Target: antibiotic biosynthesis monooxygenase from a candidate division Zixibacteria bacterium, possibly a single domain of it: MMIPIIIRHKVNDYTSWKTEFDAFAETRKSSGEKSYRILHPSTDPNDLVLLFEWESTEKAETFLRSPELKAAMERAGVAEEPQVEFFKQVDFGKV

Starting antibody Fv, numbered sequentially along each chain: VH: EVQLQESGPSLVKPSQTLSLTCSVTGDTESVKGLSWIRKFPGNKLEYMGYISADGLTSYHPSLKSRISITRDTSKNQHYLQLSSVTTEDTATYYCANELFNYWGEGTLVTVSA VL: DIVLTQSPATLSVTPGDSVSLSCRASQSRSEILHWYQQKSHESPRLLIKYASESVSGIPSRFSGSGSGTDFTLSINSVETEDFGMYFCQQSKFFLVTFGGGTKLEIK

Backbone model:
């Protein structure tokens, strides 16, 4: 069962960050990522909210602690320590 | 089943380098990256650092000037070096996998003149 | 930086008592909290993962609860084999922190 994860952090420049985010895609996939959605407040395009679905909590913890992720965030220009929260999906619907 | 076993000198003099080996045997595929943890007298645990399956390291900031974690994948061995030791480095040293669900037996290292 | 404060430092009980051990995090930014047992002359053993998730092979008398900054390990009807040290642990990215521990001892 997939685990929803939300990560929030500011970046220095979205275009530069997205280039590095895309370059890291294979590592995220092999680490258990199933999908992502990138959001930001309408007033600040560098304040990113990342909505992930991850294969398992254990794979997510391993990935989040990895020095590979630390290096990727530094290259991507992540401007602050990320906030991370694990969730349980309790409902879903289309209207 | 996987086993982790620490080995190395039990006594080290101040200012010298503490060197330990962690040997991984059995189901070695279940241990990809490896962490070092120590327990001080008084039962305080300190995470020291980690080496990933790809050989990248992450160190506790308080130790980063003195610590080196390396490995030899062909021998299933990981190594800890801690330089310029003092008596405050006296502790039981453990290796453990990345999620801390497999631990070595621990080895006591005493730093004394 | 996360600081994990465990209380009490020592808990003296008679076998059969039920007890609760506290772990308080200085920040609620990490969702990853685990509990370990370490008996004399043994290595730490994982008891509870992700605050409340059971671990295969661990007796059901061990349970975990809590969220945010306040976490509890409960032992229903302590057995003589349960005496020893108990640690909580959190990780936040590449930083790993252990609590100061609670010693569970026979009264």
């Amino acid at each position: 069962m997939m685990i929803p994860i939300i990560i929030r952090h500011k970046v220095n420049d979205y275009t530069s960050w997205k280039t590095e985010f895309d370059a890291f895609a294979e590592t995220r996939k092999s680490s258990g990522e199933k999908s992502y959605r990138i959001l930001h407040p309408s007033t600040d395009p560098n304040d990113l909210v990342l909505l992930f679905e991850w294969e398992s909590t254990e794979k997510a913890e391993t990935f989040l602690r990895s020095p590979e992720l630390k290096a990727a965030m530094e290259r991507a220009g992540v401007a602050e320590e990320p906030q991370v929260e694990f969730f349980k999906q309790v409902d879903f619907g289309k209207v | 089943e996987v086993q982790l076993q620490e080995s190395g000198p039990s006594l080290v003099k101040p200012s010298q380098t503490l060197s330990l080996t962690c040997s991984v045997t059995g189901d070695t595929e279940s241990v990809k990256g490896l962490s070092w943890i120590r327990k001080f007298p008084g039962n305080k645990l300190e995470y020291m650092g980690y080496i990933s399956a790809d050989g990248l390291t992450s160190y506790h900031p308080s130790l980063k000037s003195r610590i080196s974690i390396t490995r030899d994948t062909s021998k299933n061995q990981h190594y800890l070096q801690l330089s310029s030791v003092t008596t405050e480095d006296t502790a039981t040293y453990y290796c453990a996998n990345e999620l801390f669900n497999y631990w070595g037996e621990g080895t006591l290292v005493t730093v004394s003149a | 930086d996360i600081v994990l404060t465990q209380s009490p430092a020592t808990l003296s009980v008679t076998p059969g008592d039920s007890v609760s051990l506290s772990c308080r995090a200085s920040q609620s930014r990490s969702e990853i909290l685990h509990w370990y047992q370490q008996k004399s002359h043994e290595s730490p053993r994982l008891l509870i993962k992700y605050a409340s998730e059971s671990v295969s092979g661990i007796p059901s008398r061990f349970s975990g609860s809590g969220s945010g900054t306040d976490f509890t390990l409960s032992i229903n009807s302590v057995e003589t084999e349960d005496f020893g040290m108990y640690f909580c642990q959190q990780s936040k990215f590449f930083l790993v922190t252990f609590g100061g521990g609670t010693k569970l001892e026979i009264k």

All structures and effects described here are computed predictions, judged at the binding interface, and none is measured.

## Round 1

Light-chain I32 lies against target E61 and F86, and light-chain F94 against target K70. Is the I32L+F94W variant a weaker or stronger partner?

Prediction: Apparently neither. The leucine keeps the same neighbours, while the tryptophan spreads across target R65, L69, K70 and M73. That wider contact brings no clear gain, and the starting antibody remains the working design.

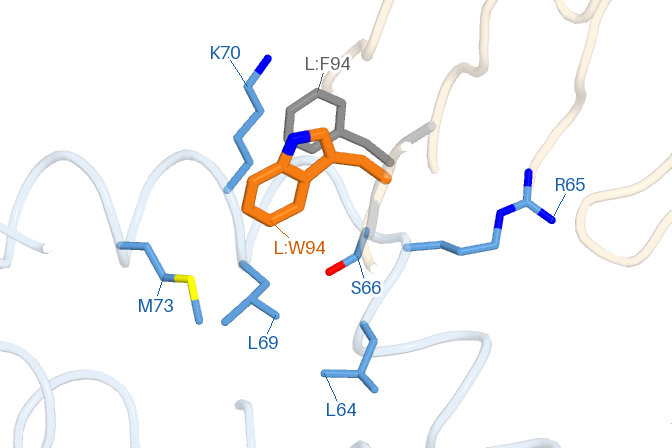
Light-chain F94W near target R65, L69, K70 and M73, with the old side chain gray, the new one orange and the target blue. These views use one predicted model apiece and draw its polar contacts as dashes; some don't hold up in repeat predictions, and the text doesn't count them.

## Round 2

Heavy-chain L99 touches target E58 and E61. Light-chain Y50 covers both, plus target T57, and hydrogen-bonds to E61. Would the antibody bind better or worse after L99Q+Y50D?

Prediction: Far worse. The glutamine retains only E58, and the aspartate just grazes T57. Exchanging a ring and its hydrogen bond for a negative charge near two glutamates is a likely cause.

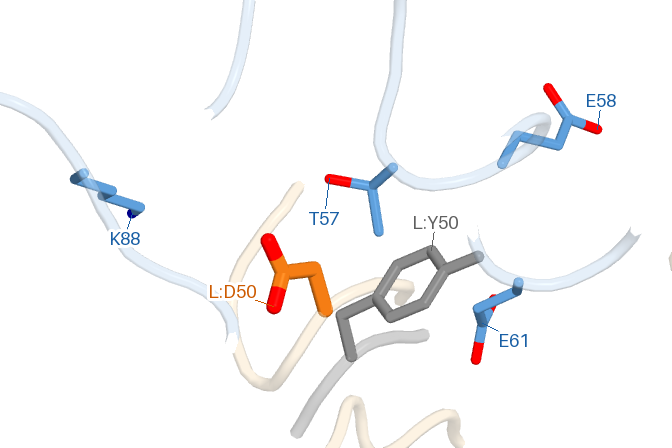
Light-chain Y50D beside target T57, E58 and E61.

## Round 3

Light-chain F93 nestles among target L64, L69, P82 and V84, while light-chain F94 meets target K70. Does F93R+F94R make this a weaker binder?

Prediction: Yes, much weaker. The first arginine leaves the hydrophobic patch for a salt bridge with target E81, and the second lies against the positive target residues R65 and K70. One ion pair probably cannot repay the lost packing and added repulsion.

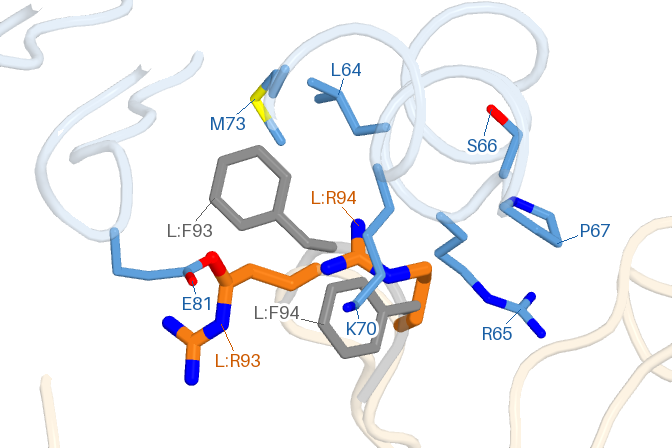
Light-chain F93R+F94R with target L64, R65, K70 and E81.

## Round 4

Heavy-chain L99 rests on target E58 and E61, and light-chain F94 on target K70. Could L99F+F94N cost the antibody some grip?

Prediction: Yes, the grip loosens. The phenylalanine loses E61, and the small, polar asparagine only brushes target L64, R65 and K70. Thinner packing at either site could be responsible.

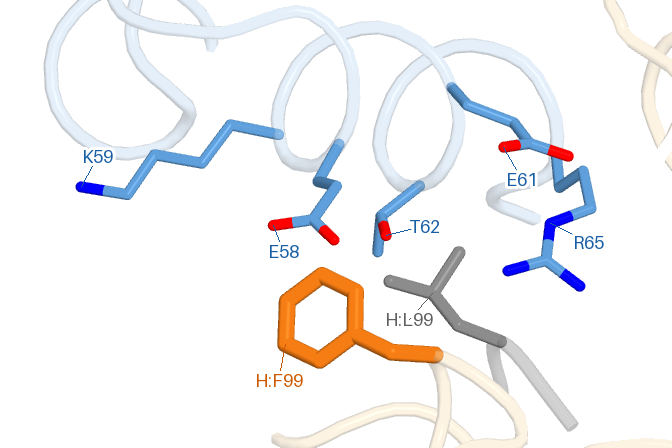
Heavy-chain L99F near target E58 and E61.

## Round 5

Heavy-chain L56 contacts target P67 and E68, and heavy-chain F100 contacts target R65. Is the L56W+F100Y variant a weaker or stronger partner?

Prediction: Far weaker, it appears. No reliable bound arrangement emerges, so the contacts cannot explain the result. Both side chains grow, but crowding is only a guess.

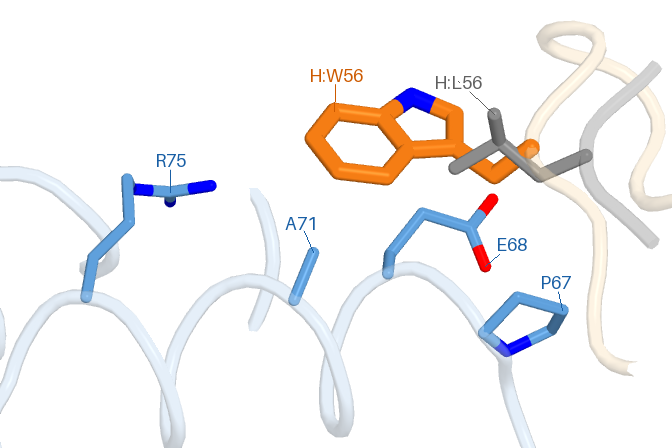
Heavy-chain L56W with target P67 and E68.

## Round 6

Light-chain E31 has no lasting contact, while light-chain I32 touches target E61 and F86. Would binding be better or worse after E31I+I32D?

Prediction: Much worse, apparently. The antibody's placement again becomes uncertain. Aspartate would plausibly be unwelcome between a glutamate and an aromatic ring, though no dependable contacts confirm this.

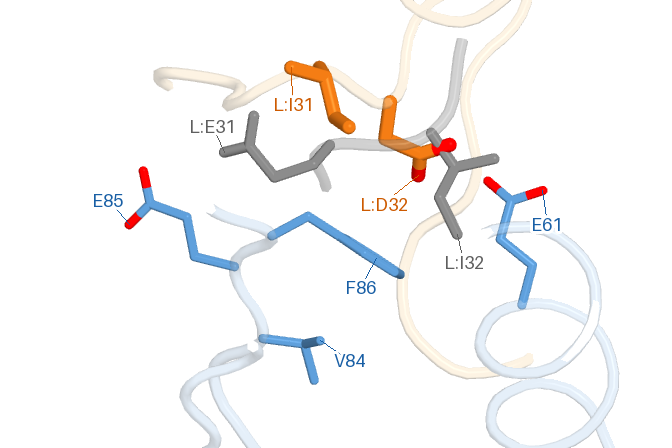
Light-chain E31I+I32D with target E61, V84 and F86.

## Round 7

Light-chain K49, in the framework, forms a salt bridge with target E58, and light-chain F93 fills the hydrophobic patch. Might K49H+F93M weaken binding?

Prediction: Yes, it gives a weaker binder. The histidine makes no lasting contact. The methionine keeps target L64, P82 and V84 but trades L69 for M73. The missing salt bridge, the missing ring or both may be the cost.

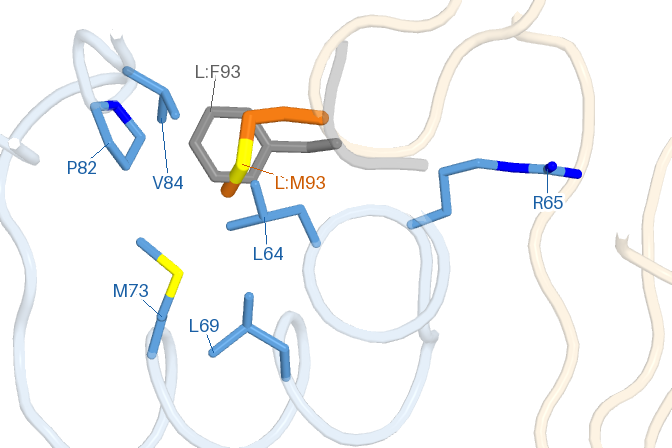
Light-chain F93M among target L64, L69, M73, P82 and V84.

## Round 8

Heavy-chain T57 grazes target P67, and light-chain K92 forms a salt bridge with target E81. Could T57A+K92H loosen the grip?

Prediction: No, the grip tightens, and this becomes the working design. The alanine still only grazes P67, while the histidine lies against E81 and hydrogen-bonds to it. A compact ring may suit this spot better than a flexible lysine, though the two mutations cannot be separated.

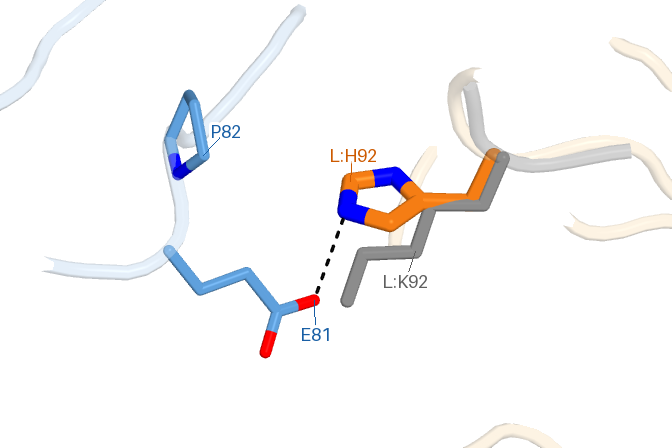
Light-chain K92H beside target E81 and P82.

## Round 9

Heavy-chain L56 sits on target P67 and E68, and heavy-chain A57 skims P67. Is the L56I+A57L variant a weaker or stronger partner?

Prediction: Weaker, it appears, so the round 8 design stays. Both replacements keep their old neighbours, but heavy-chain S52 loses contact with P67. The altered shapes may shift this loop, although the contacts explain little.

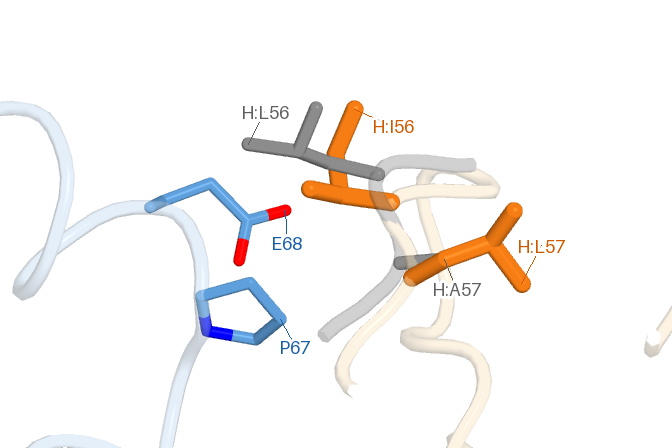
Heavy-chain L56I+A57L near target P67 and E68.

## Round 10

Light-chain H34 hydrogen-bonds to target E61, and light-chain F94 touches target K70. Would the antibody bind better or worse after H34D+F94L?

Prediction: Far worse. The leucine touches target R65, S66, P67 and K70, but the aspartate puts a negative charge beside E61. Light-chain Y50 loses its packing there, and light-chain K49 switches from target E58 to E61. Repulsion probably disturbs this whole cluster.

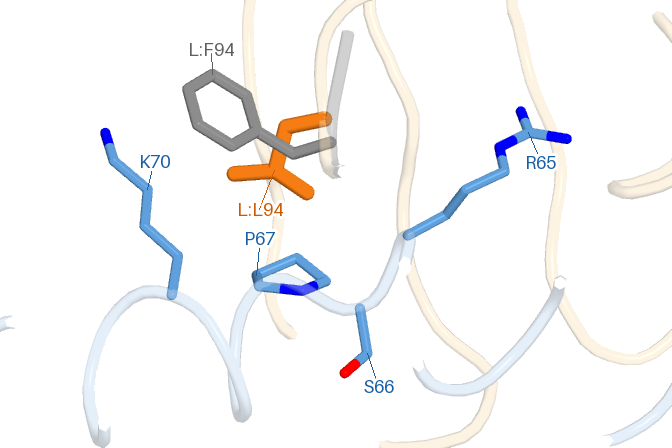
Light-chain F94L beside target R65, S66, P67 and K70.

## Round 11

Heavy-chain Y50 leans on target P67, and light-chain F94 on target K70. Does Y50E+F94W make this a weaker binder?

Prediction: Not weaker; stronger, in fact, and both mutations join the working design. The glutamate keeps P67 and adds a salt bridge with target R65. The tryptophan covers target R65, L69, K70 and M73, and its backbone hydrogen-bonds to that of target L64. Since F94W brought no clear gain alongside I32L in round 1, the new charge pair may matter, alone or together with the larger ring.

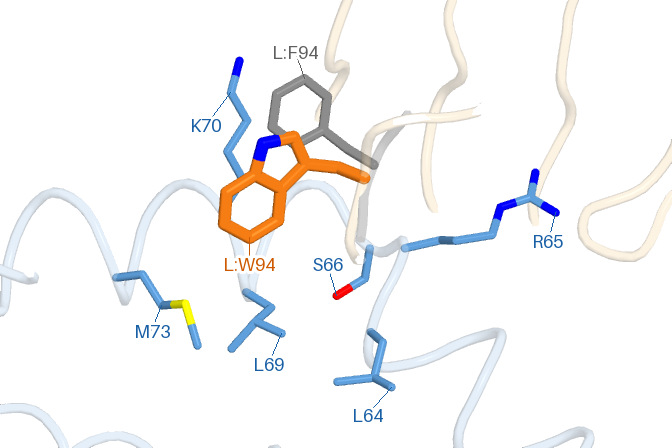
Light-chain F94W with target L64, R65, L69, K70 and M73.

## Round 12

Light-chain E31 just reaches target F86, while light-chain W94 spans target R65, L69, K70 and M73. Could E31Y+W94R cost some grip?

Prediction: Yes, the grip loosens greatly, and the round 11 design stays. The tyrosine gains target V84 and F86, but the arginine loses the backbone hydrogen bond and retains only K70, a like charge. As in round 3, positive charge seems ill suited here.

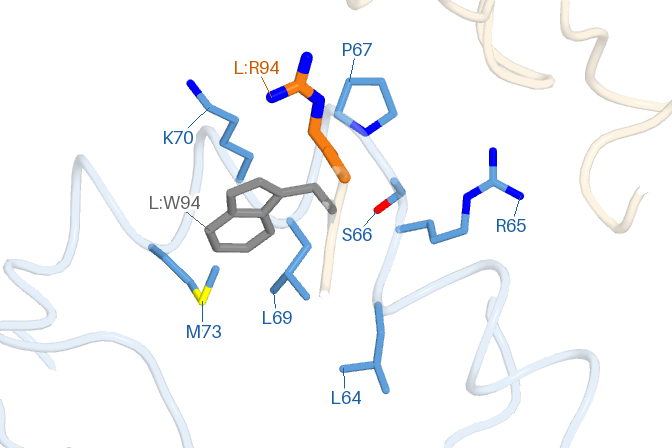
Light-chain W94R near target R65, L69, K70 and M73.

## Round 13

Heavy-chain D54 sits near the like-charged target E68, and light-chain Q89 skims target E61. Is the D54H+Q89N variant a weaker or stronger partner?

Prediction: Apparently neither, so it is not adopted. The histidine removes the like-charge pairing but hardly reaches E68, and the asparagine has no lasting contact. Either both positions matter little or their effects cancel.

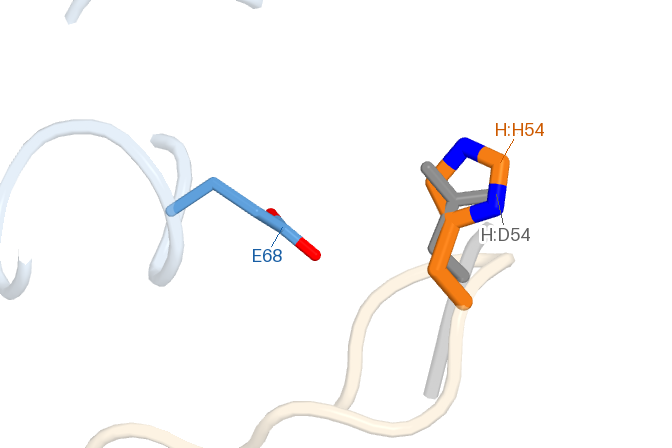
Heavy-chain D54H near target E68.

## Round 14

Heavy-chain S35 brushes target R65, and light-chain R29 rests on target Q83. Would binding be better or worse after S35P+R29Y?

Prediction: Neither, it should be similar, and the working design is unchanged. Neither replacement holds a contact, and heavy-chain F100 and light-chain S91 lose their packing on R65. The contacts do not explain why this costs so little.

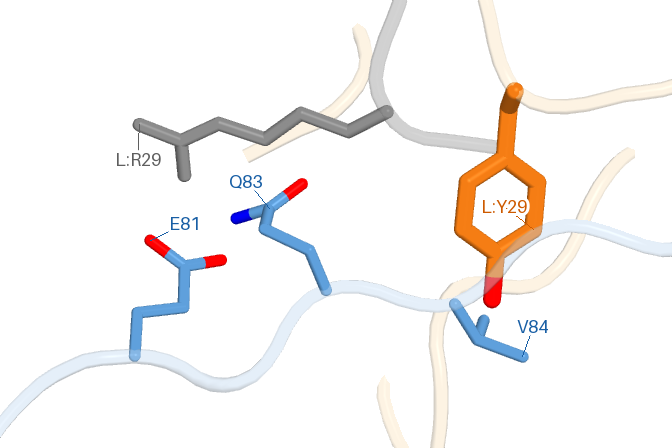
Light-chain R29Y with target E81, Q83 and V84.

## Round 15

Light-chain R29 touches target Q83, and light-chain I32 touches target E61 and F86. Might R29K+I32L weaken binding?

Prediction: No, it strengthens binding, and both mutations enter the working design. The lysine forms a salt bridge with target E81, while the leucine keeps the same neighbours. The added ion pair is the likelier explanation, though it is never tested alone.

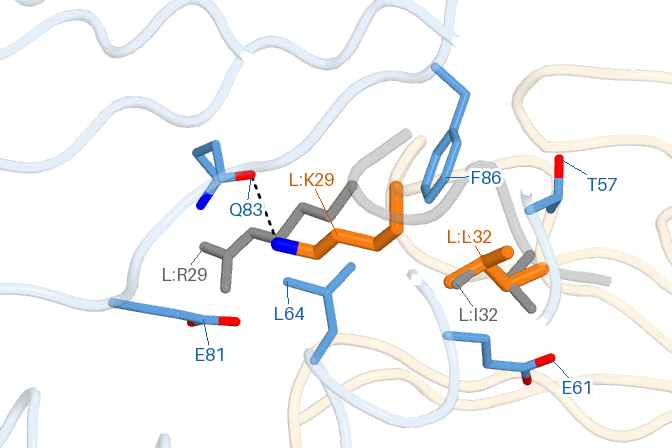
Light-chain R29K+I32L with target E61, E81, Q83 and F86.

## Round 16

Heavy-chain E98 makes a backbone hydrogen bond with target R65, and light-chain E31 has no lasting contact. Could E98D+E31I cost some grip?

Prediction: Yes, the grip loosens, and the pair is dropped. The aspartate keeps the bond and the isoleucine finds no steady partner. However, heavy-chain L99 loses target E61, and light-chain H92 loses its hydrogen bond to target E81, suggesting an indirect shift in the loops.

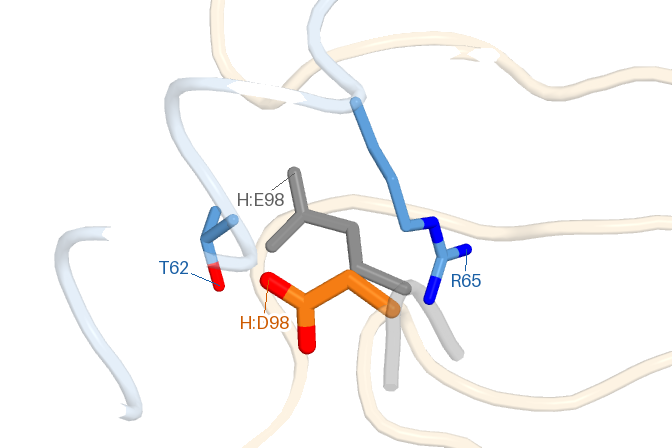
Heavy-chain E98D near target T62 and R65.

## What the predictions favor

The best design comes from round 15, with heavy-chain Y50E+T57A and light-chain R29K+I32L+K92H+F94W. It is predicted to bind far better than the start, through a confidently modelled interface.

Final sequence: VH: EVQLQESGPSLVKPSQTLSLTCSVTGDTESVKGLSWIRKFPGNKLEYMGEISADGLASYHPSLKSRISITRDTSKNQHYLQLSSVTTEDTATYYCANELFNYWGEGTLVTVSA VL: DIVLTQSPATLSVTPGDSVSLSCRASQSKSELLHWYQQKSHESPRLLIKYASESVSGIPSRFSGSGSGTDFTLSINSVETEDFGMYFCQQSHFWLVTFGGGTKLEIK

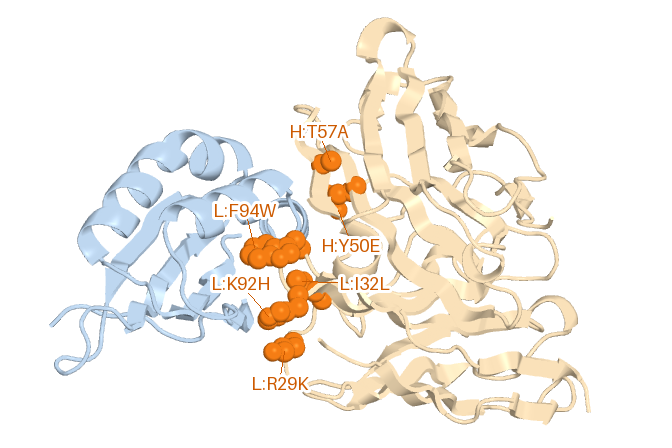
The final complex, with the target pale blue, the antibody pale orange and side chains that differ from the start as orange spheres.

The predictions favor an aromatic centre: light-chain F93 in the patch around target L64, L69, P82 and V84, and light-chain W94 across target R65, L69, K70 and M73. Leucines suit light-chain 32, against target F86, and heavy-chain 56 and 99, against target P67 and E61 respectively.

Around that centre, they favor complementary polar groups. Target E61 takes hydrogen bonds from light-chain H34, Y50 and S91, and target E58 pairs with light-chain K49. Target R65 pairs with heavy-chain E50, and target E81 with light-chain K29 and H92.

They argue against aspartate near target E61, arginine at light-chain 93 or 94, and enlarging heavy-chain 56 and 100 together. Because every mutation came with a partner, these preferences are inferred from pairs.